Changes to a nanobody against a citrate lyase acyl carrier protein

The target was the citrate lyase acyl carrier protein from Treponema: MEILHAATAGTLESSDVQITVLPSGELDVTIESDVIHQYGNHIRQLIMDALQRMGVQRGEIRVIDKGALDCTLEARLETVLHRAADKLVPEKWGK

The starting nanobody, numbered sequentially along its chain, was: EVQLVESGGGVVQPGGSLRLSCVASRIDISNRIMAWYRQTPGNQRDWLATIFGNGSTDYADSVKGRFTVSRDNAKNTVYLQMNSLRPEDTALYYCRDLYYDYWGQGTLVTVSS

Computed backbone of the complex, before any changes:
């Protein structure tokens, strides 16, 4: 899976996570979380497992966690990665 | 204690070759995303190469065709084969486990006539 353009999924609301992905020359993941010291390693493991599973080799992944459940984080990540990798991103309607 | 230990650095003439090793202890790096970086004094670390869990590899343009990253899961080791070395390749070389964001201590490579 190739990251072709910027995309964002999720919100900064309580119990959610906002994930932004950008094209990059390398693979790098940065994580901010209200609970970084307690759960930062777990959050990183979930992200890295998903990136490997989806075959992402290059991209900048920025995660801002507000206490999301694992399933929420995984859903947001999958959504944002598919958006960013979509080669057929709709052009403006009614050109 | 988890450690990544780089070795194989040294002094080599331009056009020469070196093979760097990164041995992990107390962590299994089999099938993990591992990467090589280098750094010169006063500069940020530059990404060079990544080896992915499925064995696929990716390279920065500056080293593509000259450097090869590989792995030996039985030895819990990642390698960087460096060929056609240039003075500009002089740097401290680090391996990184991207899965846990661990870094090694670095091994020095000096390319000079």
């Amino acid at each position: 899976m190739e990251i072709l353009h910027a995309a964002t999924a999720g919100t900064l609301e309580s119990s959610d996570v906002q994930i932004t992905v950008l094209p990059s020359g390398e693979l790098d993941v940065t994580i901010e979380s209200d609970v970084i010291h307690q759960y930062g390693n777990h959050i990183r493991q979930l992200i890295m497992d998903a990136l490997q599973r989806m075959g992402v080799q290059r991209g900048e992944i920025r995660v801002i966690d507000k206490g999301a459940l694992d399933c929420t984080l995984e859903a947001r990540l999958e959504t944002v990665l598919h958006r960013a990798a979509d080669k057929l991103v709709p052009e403006k309607w009614g050109k | 204690e988890v450690q990544l230990v780089e070795s194989g650095g040294g002094v080599v003439q331009p056009g020469g070759s070196l093979r760097l090793s990164c041995v992990a202890s107390r962590i299994d790096i089999s099938n993990r995303i591992m990467a090589w970086y280098r750094q010169t004094p006063g500069n940020q670390r530059d990404w060079l190469a990544t080896i992915f869990g499925n064995g696929s590899t990716d390279y920065a343009d500056s080293v593509k065709g000259r450097f090869t990253v590989s792995r030996d899961n039985a030895k819990n080791t990642v390698y960087l084969q460096m060929n056609s070395l240039r003075p500009e390749d002089t740097a401290l070389y680090y391996c990184r486990d991207l899965y846990y964001d661990y870094w090694g201590q670095g091994t020095l490579v000096t390319v000079s006539s």

All structures and effects described here were computed, and none was confirmed by experiment.

The first mutant had methionine in place of Phe52, in the nanobody's CDR2, and computed binding fell sharply. The phenylalanine ring had rested against target Gln57, whereas the mutant could not be placed reliably on the target. The starting design remained the template, the best design so far and the basis for the next mutant.

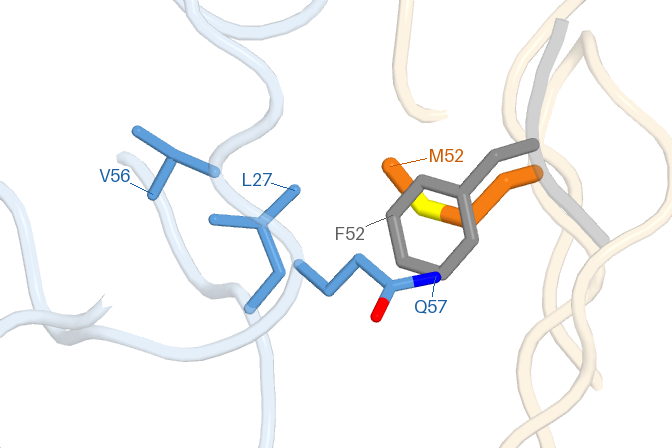
Methionine (orange) in place of Phe52 (gray), with target Leu27, Val56 and Gln57 (blue). Dashes in these pictures mark polar contacts in a single prediction; the discussion ignores those that don't recur across predictions.

Alanine in place of Gly53 with serine in place of Asp58, both in CDR2, left computed binding about level, and neither was kept. Serine only grazed target Arg58, with which the aspartate had formed a salt bridge, and alanine lost a faint contact with target Gln52. The salt bridge therefore seemed dispensable.

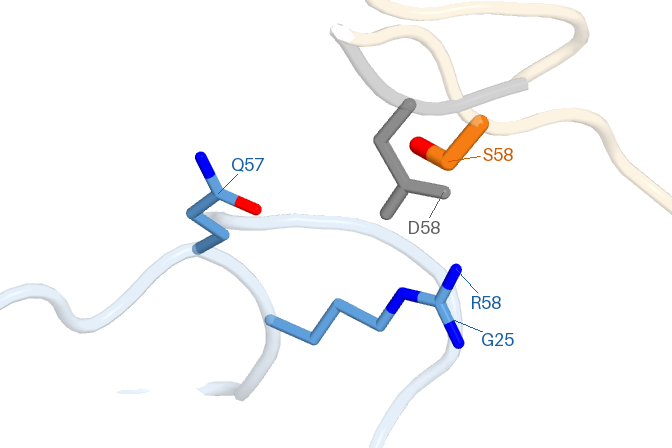
Serine in place of Asp58, with target Gly25, Gln57 and Arg58.

Leucine in place of Asn31 in CDR1, together with methionine in place of Tyr99 in CDR3, was predicted to destabilize the complex severely. Asn31 had made a backbone hydrogen bond to target Gln52. Tyr99 had lain against the target's helical residues Gln45, Met48 and Asp49, hydrogen bonding to the last. No dependable binding mode emerged, and the two effects could not be separated.

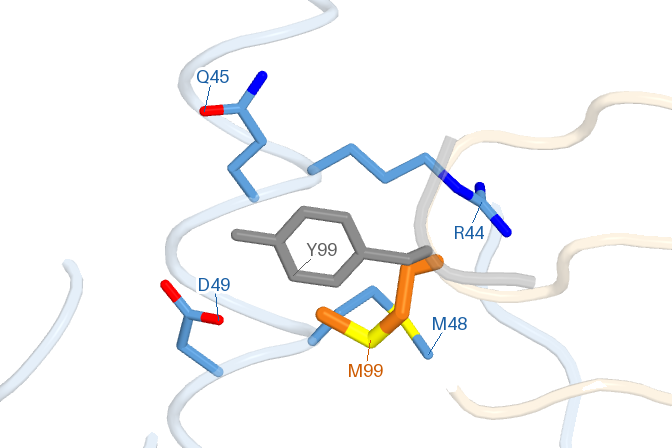
Methionine in place of Tyr99, overlaid on the template's pose, with target Arg44, Gln45, Met48 and Asp49.

With threonine in place of Asp58, computed binding went up greatly, and this mutant became the template. Threonine still packed against target Arg58, although the salt bridge was gone, as were the contacts of nanobody Trp47 and Tyr59 with that arginine. Its methyl group may have supplied packing that serine could not, though serine had been tested only alongside another change.

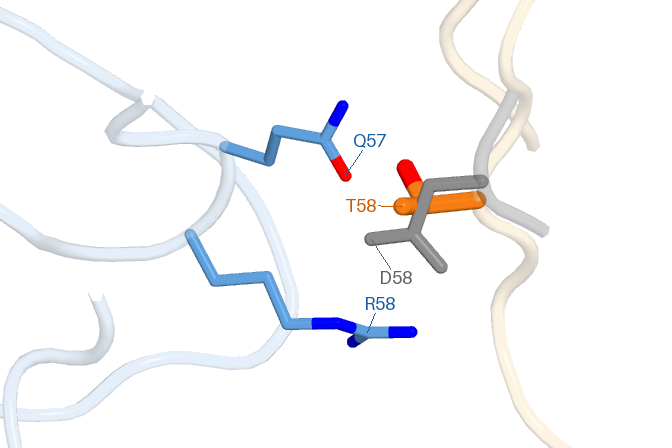
Threonine in place of Asp58, with target Gln57 and Arg58.

The next mutant combined histidine in place of Phe52 with lysine in place of Tyr99, and computed binding dropped steeply. Its position on the target was uncertain. Both changes put more polar groups where rings had packed, against target Gln57 and the helix respectively, and any attraction between lysine and target Asp49 was apparently insufficient to compensate.

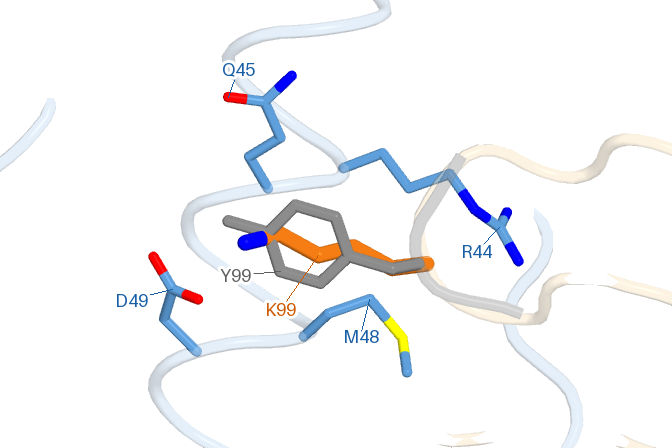
Lysine in place of Tyr99, overlaid on the template's pose, with target Arg44, Gln45, Met48 and Asp49.

Isoleucine in place of Tyr99, tested alone, was predicted to destabilize the complex greatly, and it gave no trustworthy arrangement of the chains. Isoleucine is hydrophobic but has neither a flat ring to lay on the target helix nor a hydroxyl for target Asp49. Hydrophobicity alone thus seemed inadequate here.

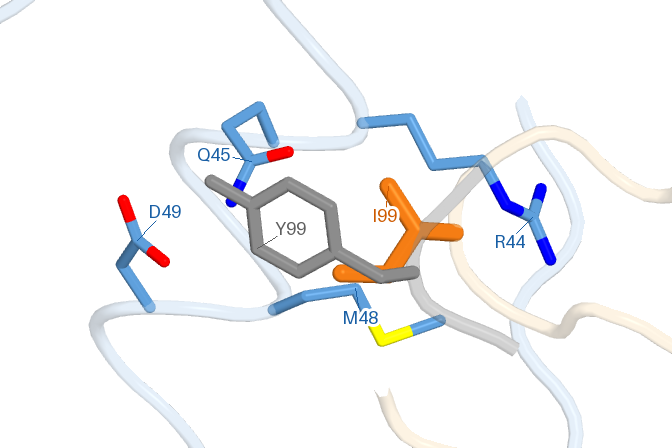
Isoleucine in place of Tyr99, with target Arg44, Gln45, Met48 and Asp49.

Threonine in place of Asp28 in CDR1 and glutamine in place of Asp101 in CDR3 raised computed binding, and both entered the template. Nanobody position 28 had no steady target contact before or after, and glutamine lay against target Arg44 as aspartate had. Elsewhere, nanobody Asn31 and Gly53 gained backbone hydrogen bonds to target Gln52, and Phe52 reached target Leu27, while nanobody Arg96 lost its salt bridge to the target's own Asp28. The interface may have settled differently, but neither change could be credited alone.

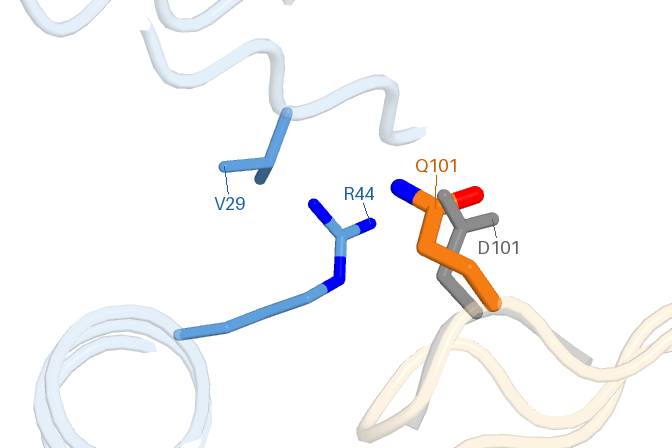
Glutamine in place of Asp101, with target Val29 and Arg44.

When CDR3 received proline in place of Leu98 and phenylalanine in place of Tyr100, computed binding went far down. Leu98 had packed against target Leu27 and made a backbone hydrogen bond to target Arg44, while Tyr100 had touched target Asn41 and hydrogen bonded to target Gln45. The mutant had no reliable placement, and either proline's constrained backbone or the missing hydroxyl could have been responsible.

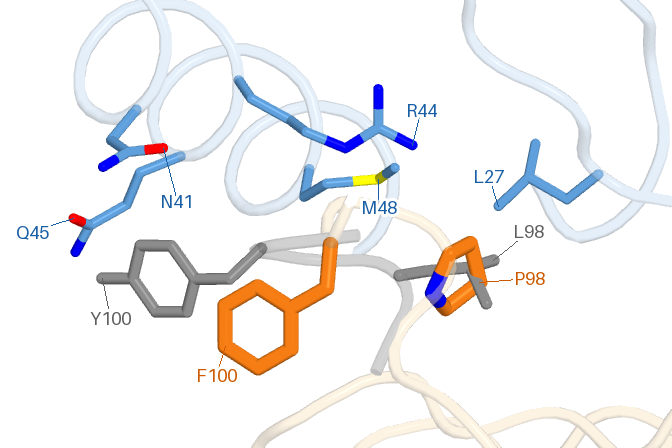
Proline in place of Leu98 and phenylalanine in place of Tyr100, overlaid on the template's pose, with target Leu27, Asn41, Arg44 and Gln45.

Asparagine in place of Gly53 and threonine in place of Ser56, both in CDR2, were predicted to destabilize the complex strongly. Asparagine hydrogen bonded to target Gln52, but the backbone bonds from nanobody positions 31 and 53 to that residue disappeared. Threonine only brushed target Gln57, to which serine had hydrogen bonded. The added bulk may have displaced the loop.

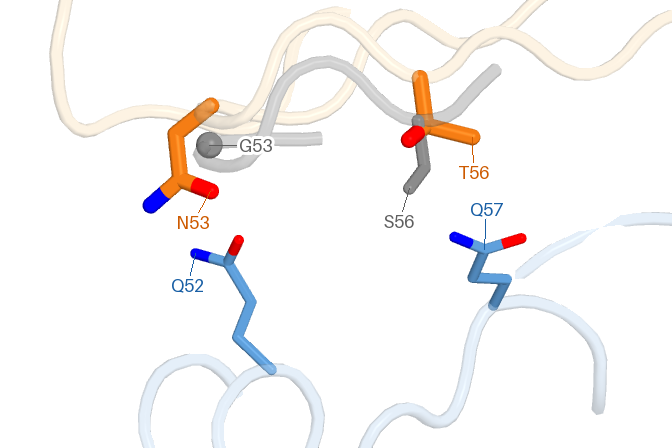
Asparagine in place of Gly53 and threonine in place of Ser56, with target Gln52 and Gln57.

Tyrosine in place of Leu98 lowered computed binding by a wide margin. It kept leucine's contacts, reached target Met48 and added a hydrogen bond to the backbone of target Leu27. However, framework Tyr37 lost its hydrogen bond to target Glu26, and nanobody Phe52 parted from target Leu27. The larger ring seemed to gain local contacts at its neighbours' expense.

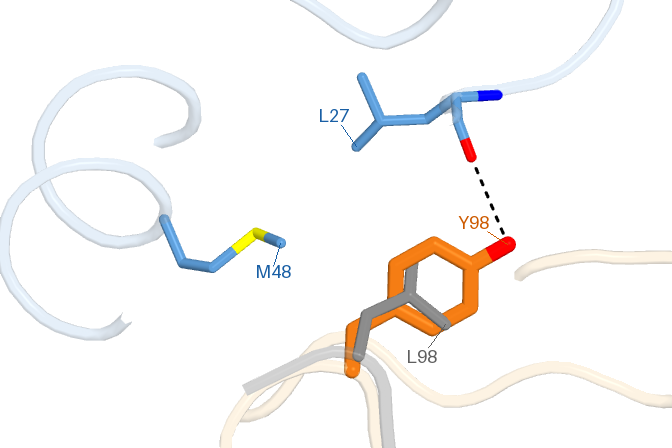
Tyrosine in place of Leu98, with target Leu27 and Met48.

For tyrosine in place of Ser56 paired with leucine in place of Tyr99, the prediction was a much less stable complex. The new side chains packed against target Gln57 and the helix respectively, but the old hydrogen bonds to target Gln57, Asp49 and Gln52 were lost. Nanobody Asn31, Ile33 and Gly53 also lost contacts with Gln52, and new bonds to target Arg44 apparently did not compensate.

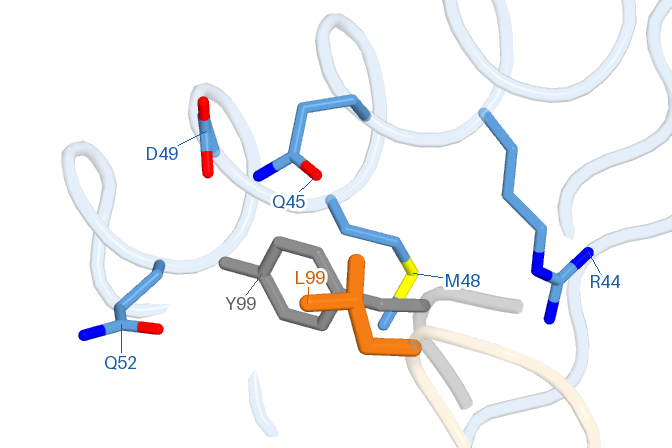
Leucine in place of Tyr99, with target Arg44, Gln45, Met48, Asp49 and Gln52.

Asparagine in place of Gly53 was then combined with methionine in place of Tyr99, and computed binding fell heavily. Both original residues had hydrogen bonded to target Gln52. No credible complex was obtained, so the loss could not be traced to either change.

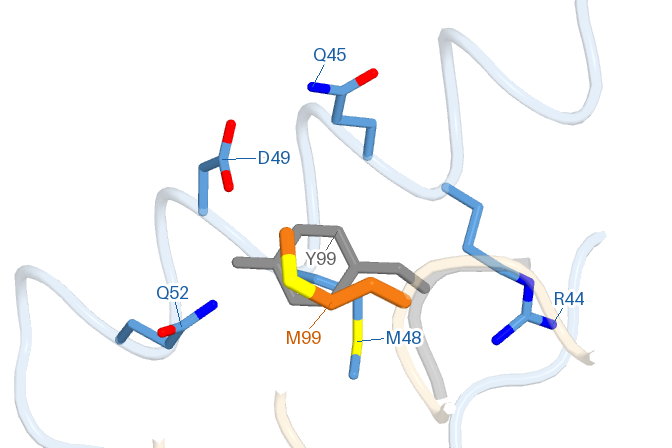
Methionine in place of Tyr99, with target Arg44, Gln45, Met48, Asp49 and Gln52.

Arginine in place of Tyr59 in CDR2, with leucine in place of Tyr99, was predicted to destabilize the complex severely and left its geometry unresolved. In the template, Tyr59 had regained its backbone hydrogen bond to target Arg58. A positive charge nearby may have been unfavorable, but removing Tyr99 could itself have explained the result.

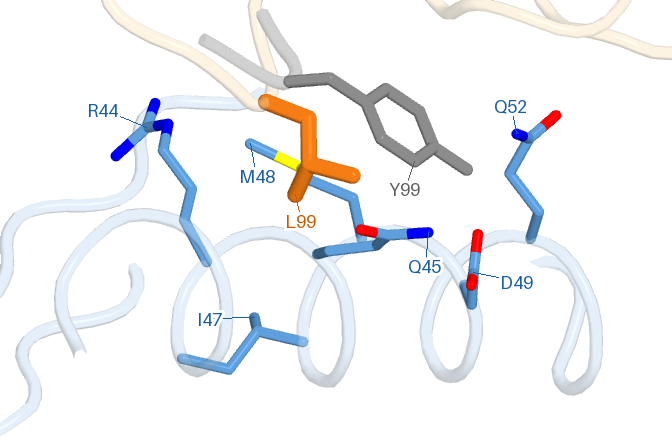
Leucine in place of Tyr99, overlaid on the template's pose, with target Gln45, Met48, Asp49 and Gln52.

With phenylalanine in place of Leu98, computed binding went down sharply, and no convincing interface formed. Taken with the tyrosine mutant, this suggested that the space beside target Leu27 accommodated an aromatic ring poorly, with or without a hydroxyl.

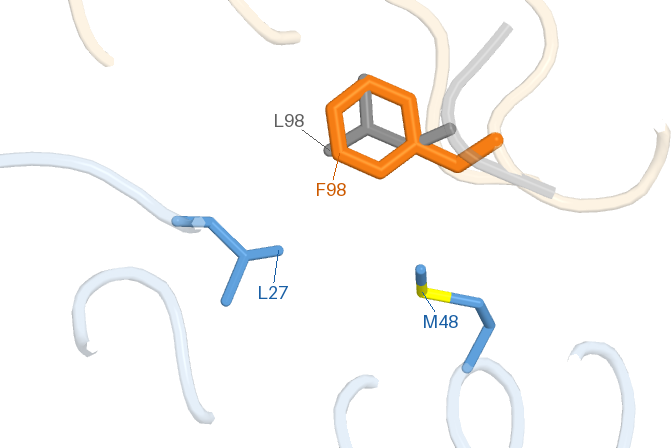
Phenylalanine in place of Leu98, with target Leu27 and Met48.

Glycine in place of Phe52 brought a large fall in computed binding. Packing against target Leu27 and Gln57 shrank to a marginal contact with Gln57. Nanobody Ile33 and Gly53 also lost their hold on target Gln52, as did Thr58 on Gln57, suggesting that a sizeable side chain here supported the surrounding interface.

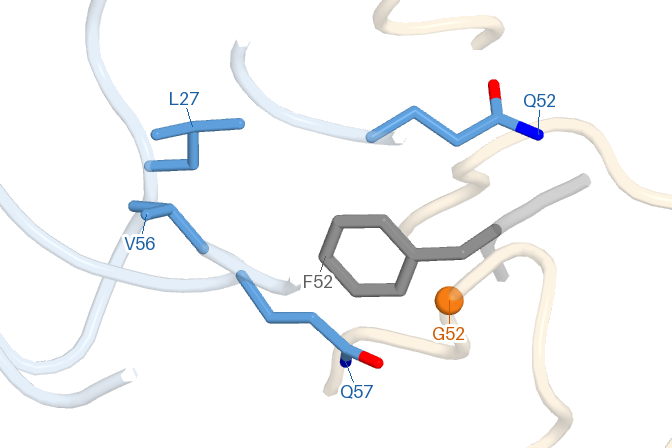
Glycine in place of Phe52, with target Leu27, Gln52, Val56 and Gln57.

Asparagine in place of Arg32 in CDR1, together with methionine in place of Phe52, was predicted to stabilize the complex, and the pair joined the template. Neither residue at position 32 touched the target steadily. Methionine packed against target Gln52 and Gln57, and nanobody Tyr99 gained a hydrogen bond to the backbone of target Asp49, although Ser56 lost its bond to target Gln57. The same methionine had fared very poorly in the starting design, so its effect presumably depended on Asn32 or on the changes adopted in between.

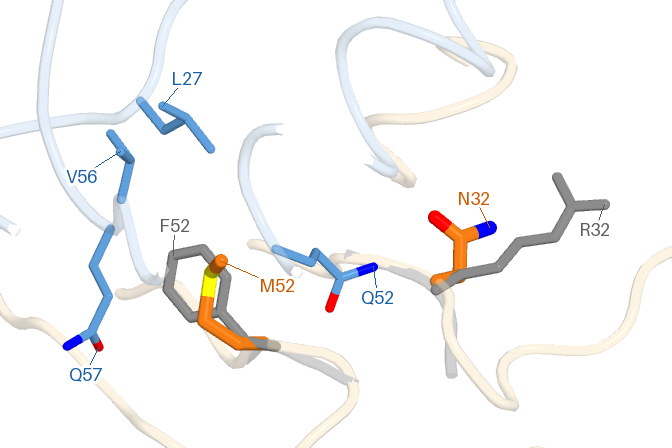
Methionine in place of Phe52 and asparagine in place of Arg32, with target Leu27, Gln52, Val56 and Gln57.

Isoleucine in place of Ser56 with tryptophan in place of Tyr99 sent computed binding far down and gave no well-defined complex. Ser56 had by then only skimmed target Gln57, whereas Tyr99 had hydrogen bonded to target Asp49 and Gln52. The bulkier tryptophan, which lacks the hydroxyl, was a plausible cause but was not tested alone.

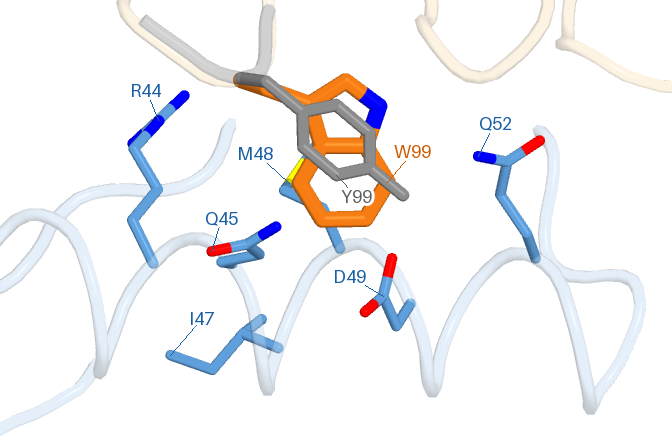
Tryptophan in place of Tyr99, overlaid on the template's pose, with target Gln45, Met48, Asp49 and Gln52.

Isoleucine in place of Leu98 was predicted to destabilize the complex greatly. Leucine had fitted against target Leu27 and Met48, yet with its isomer the nanobody could not be positioned reliably. Isoleucine branches closer to the backbone, so the site appeared to select for shape as well as size.

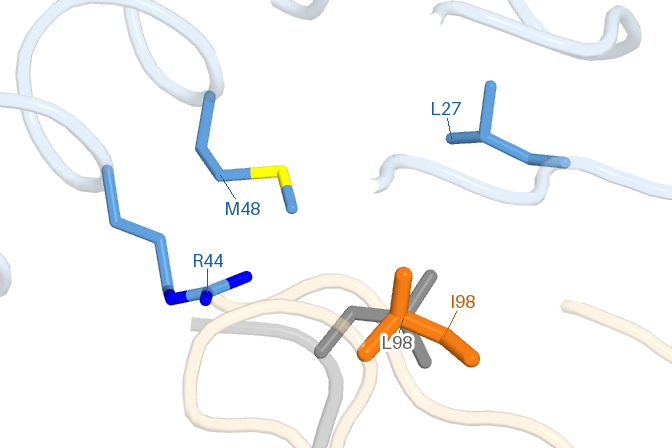
Isoleucine in place of Leu98, with target Leu27, Arg44 and Met48.

The best design overall carried Thr28, Asn32, Met52, Thr58 and Gln101, with a confidently modelled interface and computed binding far above that of the starting nanobody: EVQLVESGGGVVQPGGSLRLSCVASRITISNNIMAWYRQTPGNQRDWLATIMGNGSTTYADSVKGRFTVSRDNAKNTVYLQMNSLRPEDTALYYCRDLYYQYWGQGTLVTVSS

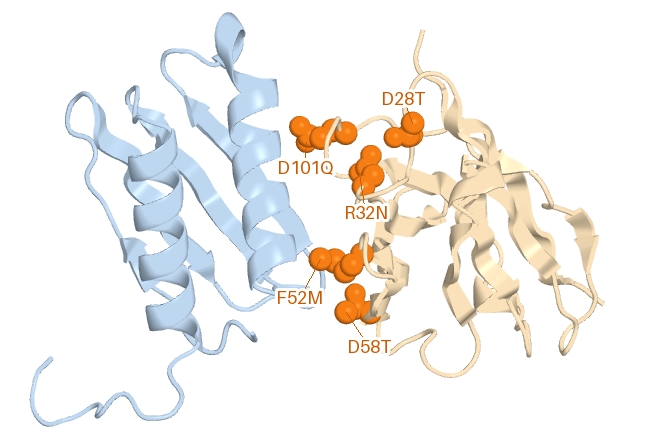
The whole final complex, with the target pale blue, the nanobody pale orange and the changed side chains as orange spheres.

The predictions favored a binder anchored by CDR3, with Leu98 against target Leu27 and Met48, and with Tyr99 lying along the target helix and hydrogen bonding to Asp49 and Gln52. Aromatic rings and isoleucine at position 98 were strongly disfavored. So was every mutant lacking Tyr99, although only isoleucine was tested there alone.

In CDR2, the predictions favored a substantial hydrophobic side chain at position 52 against target Gln57, phenylalanine or methionine according to context, and disfavored glycine there. They were consistent with keeping Gly53, whose backbone, like that of nanobody Asn31, bonded to target Gln52. Framework Tyr37 and Trp47 completed the interface at the target loop around Glu26. The target's arginines did not appear to need acidic partners: threonine was much preferred to aspartate opposite Arg58, and glutamine served opposite Arg44. Overall, the predictions favored close-fitting neutral side chains that left the neighbouring hydrogen bonds largely intact.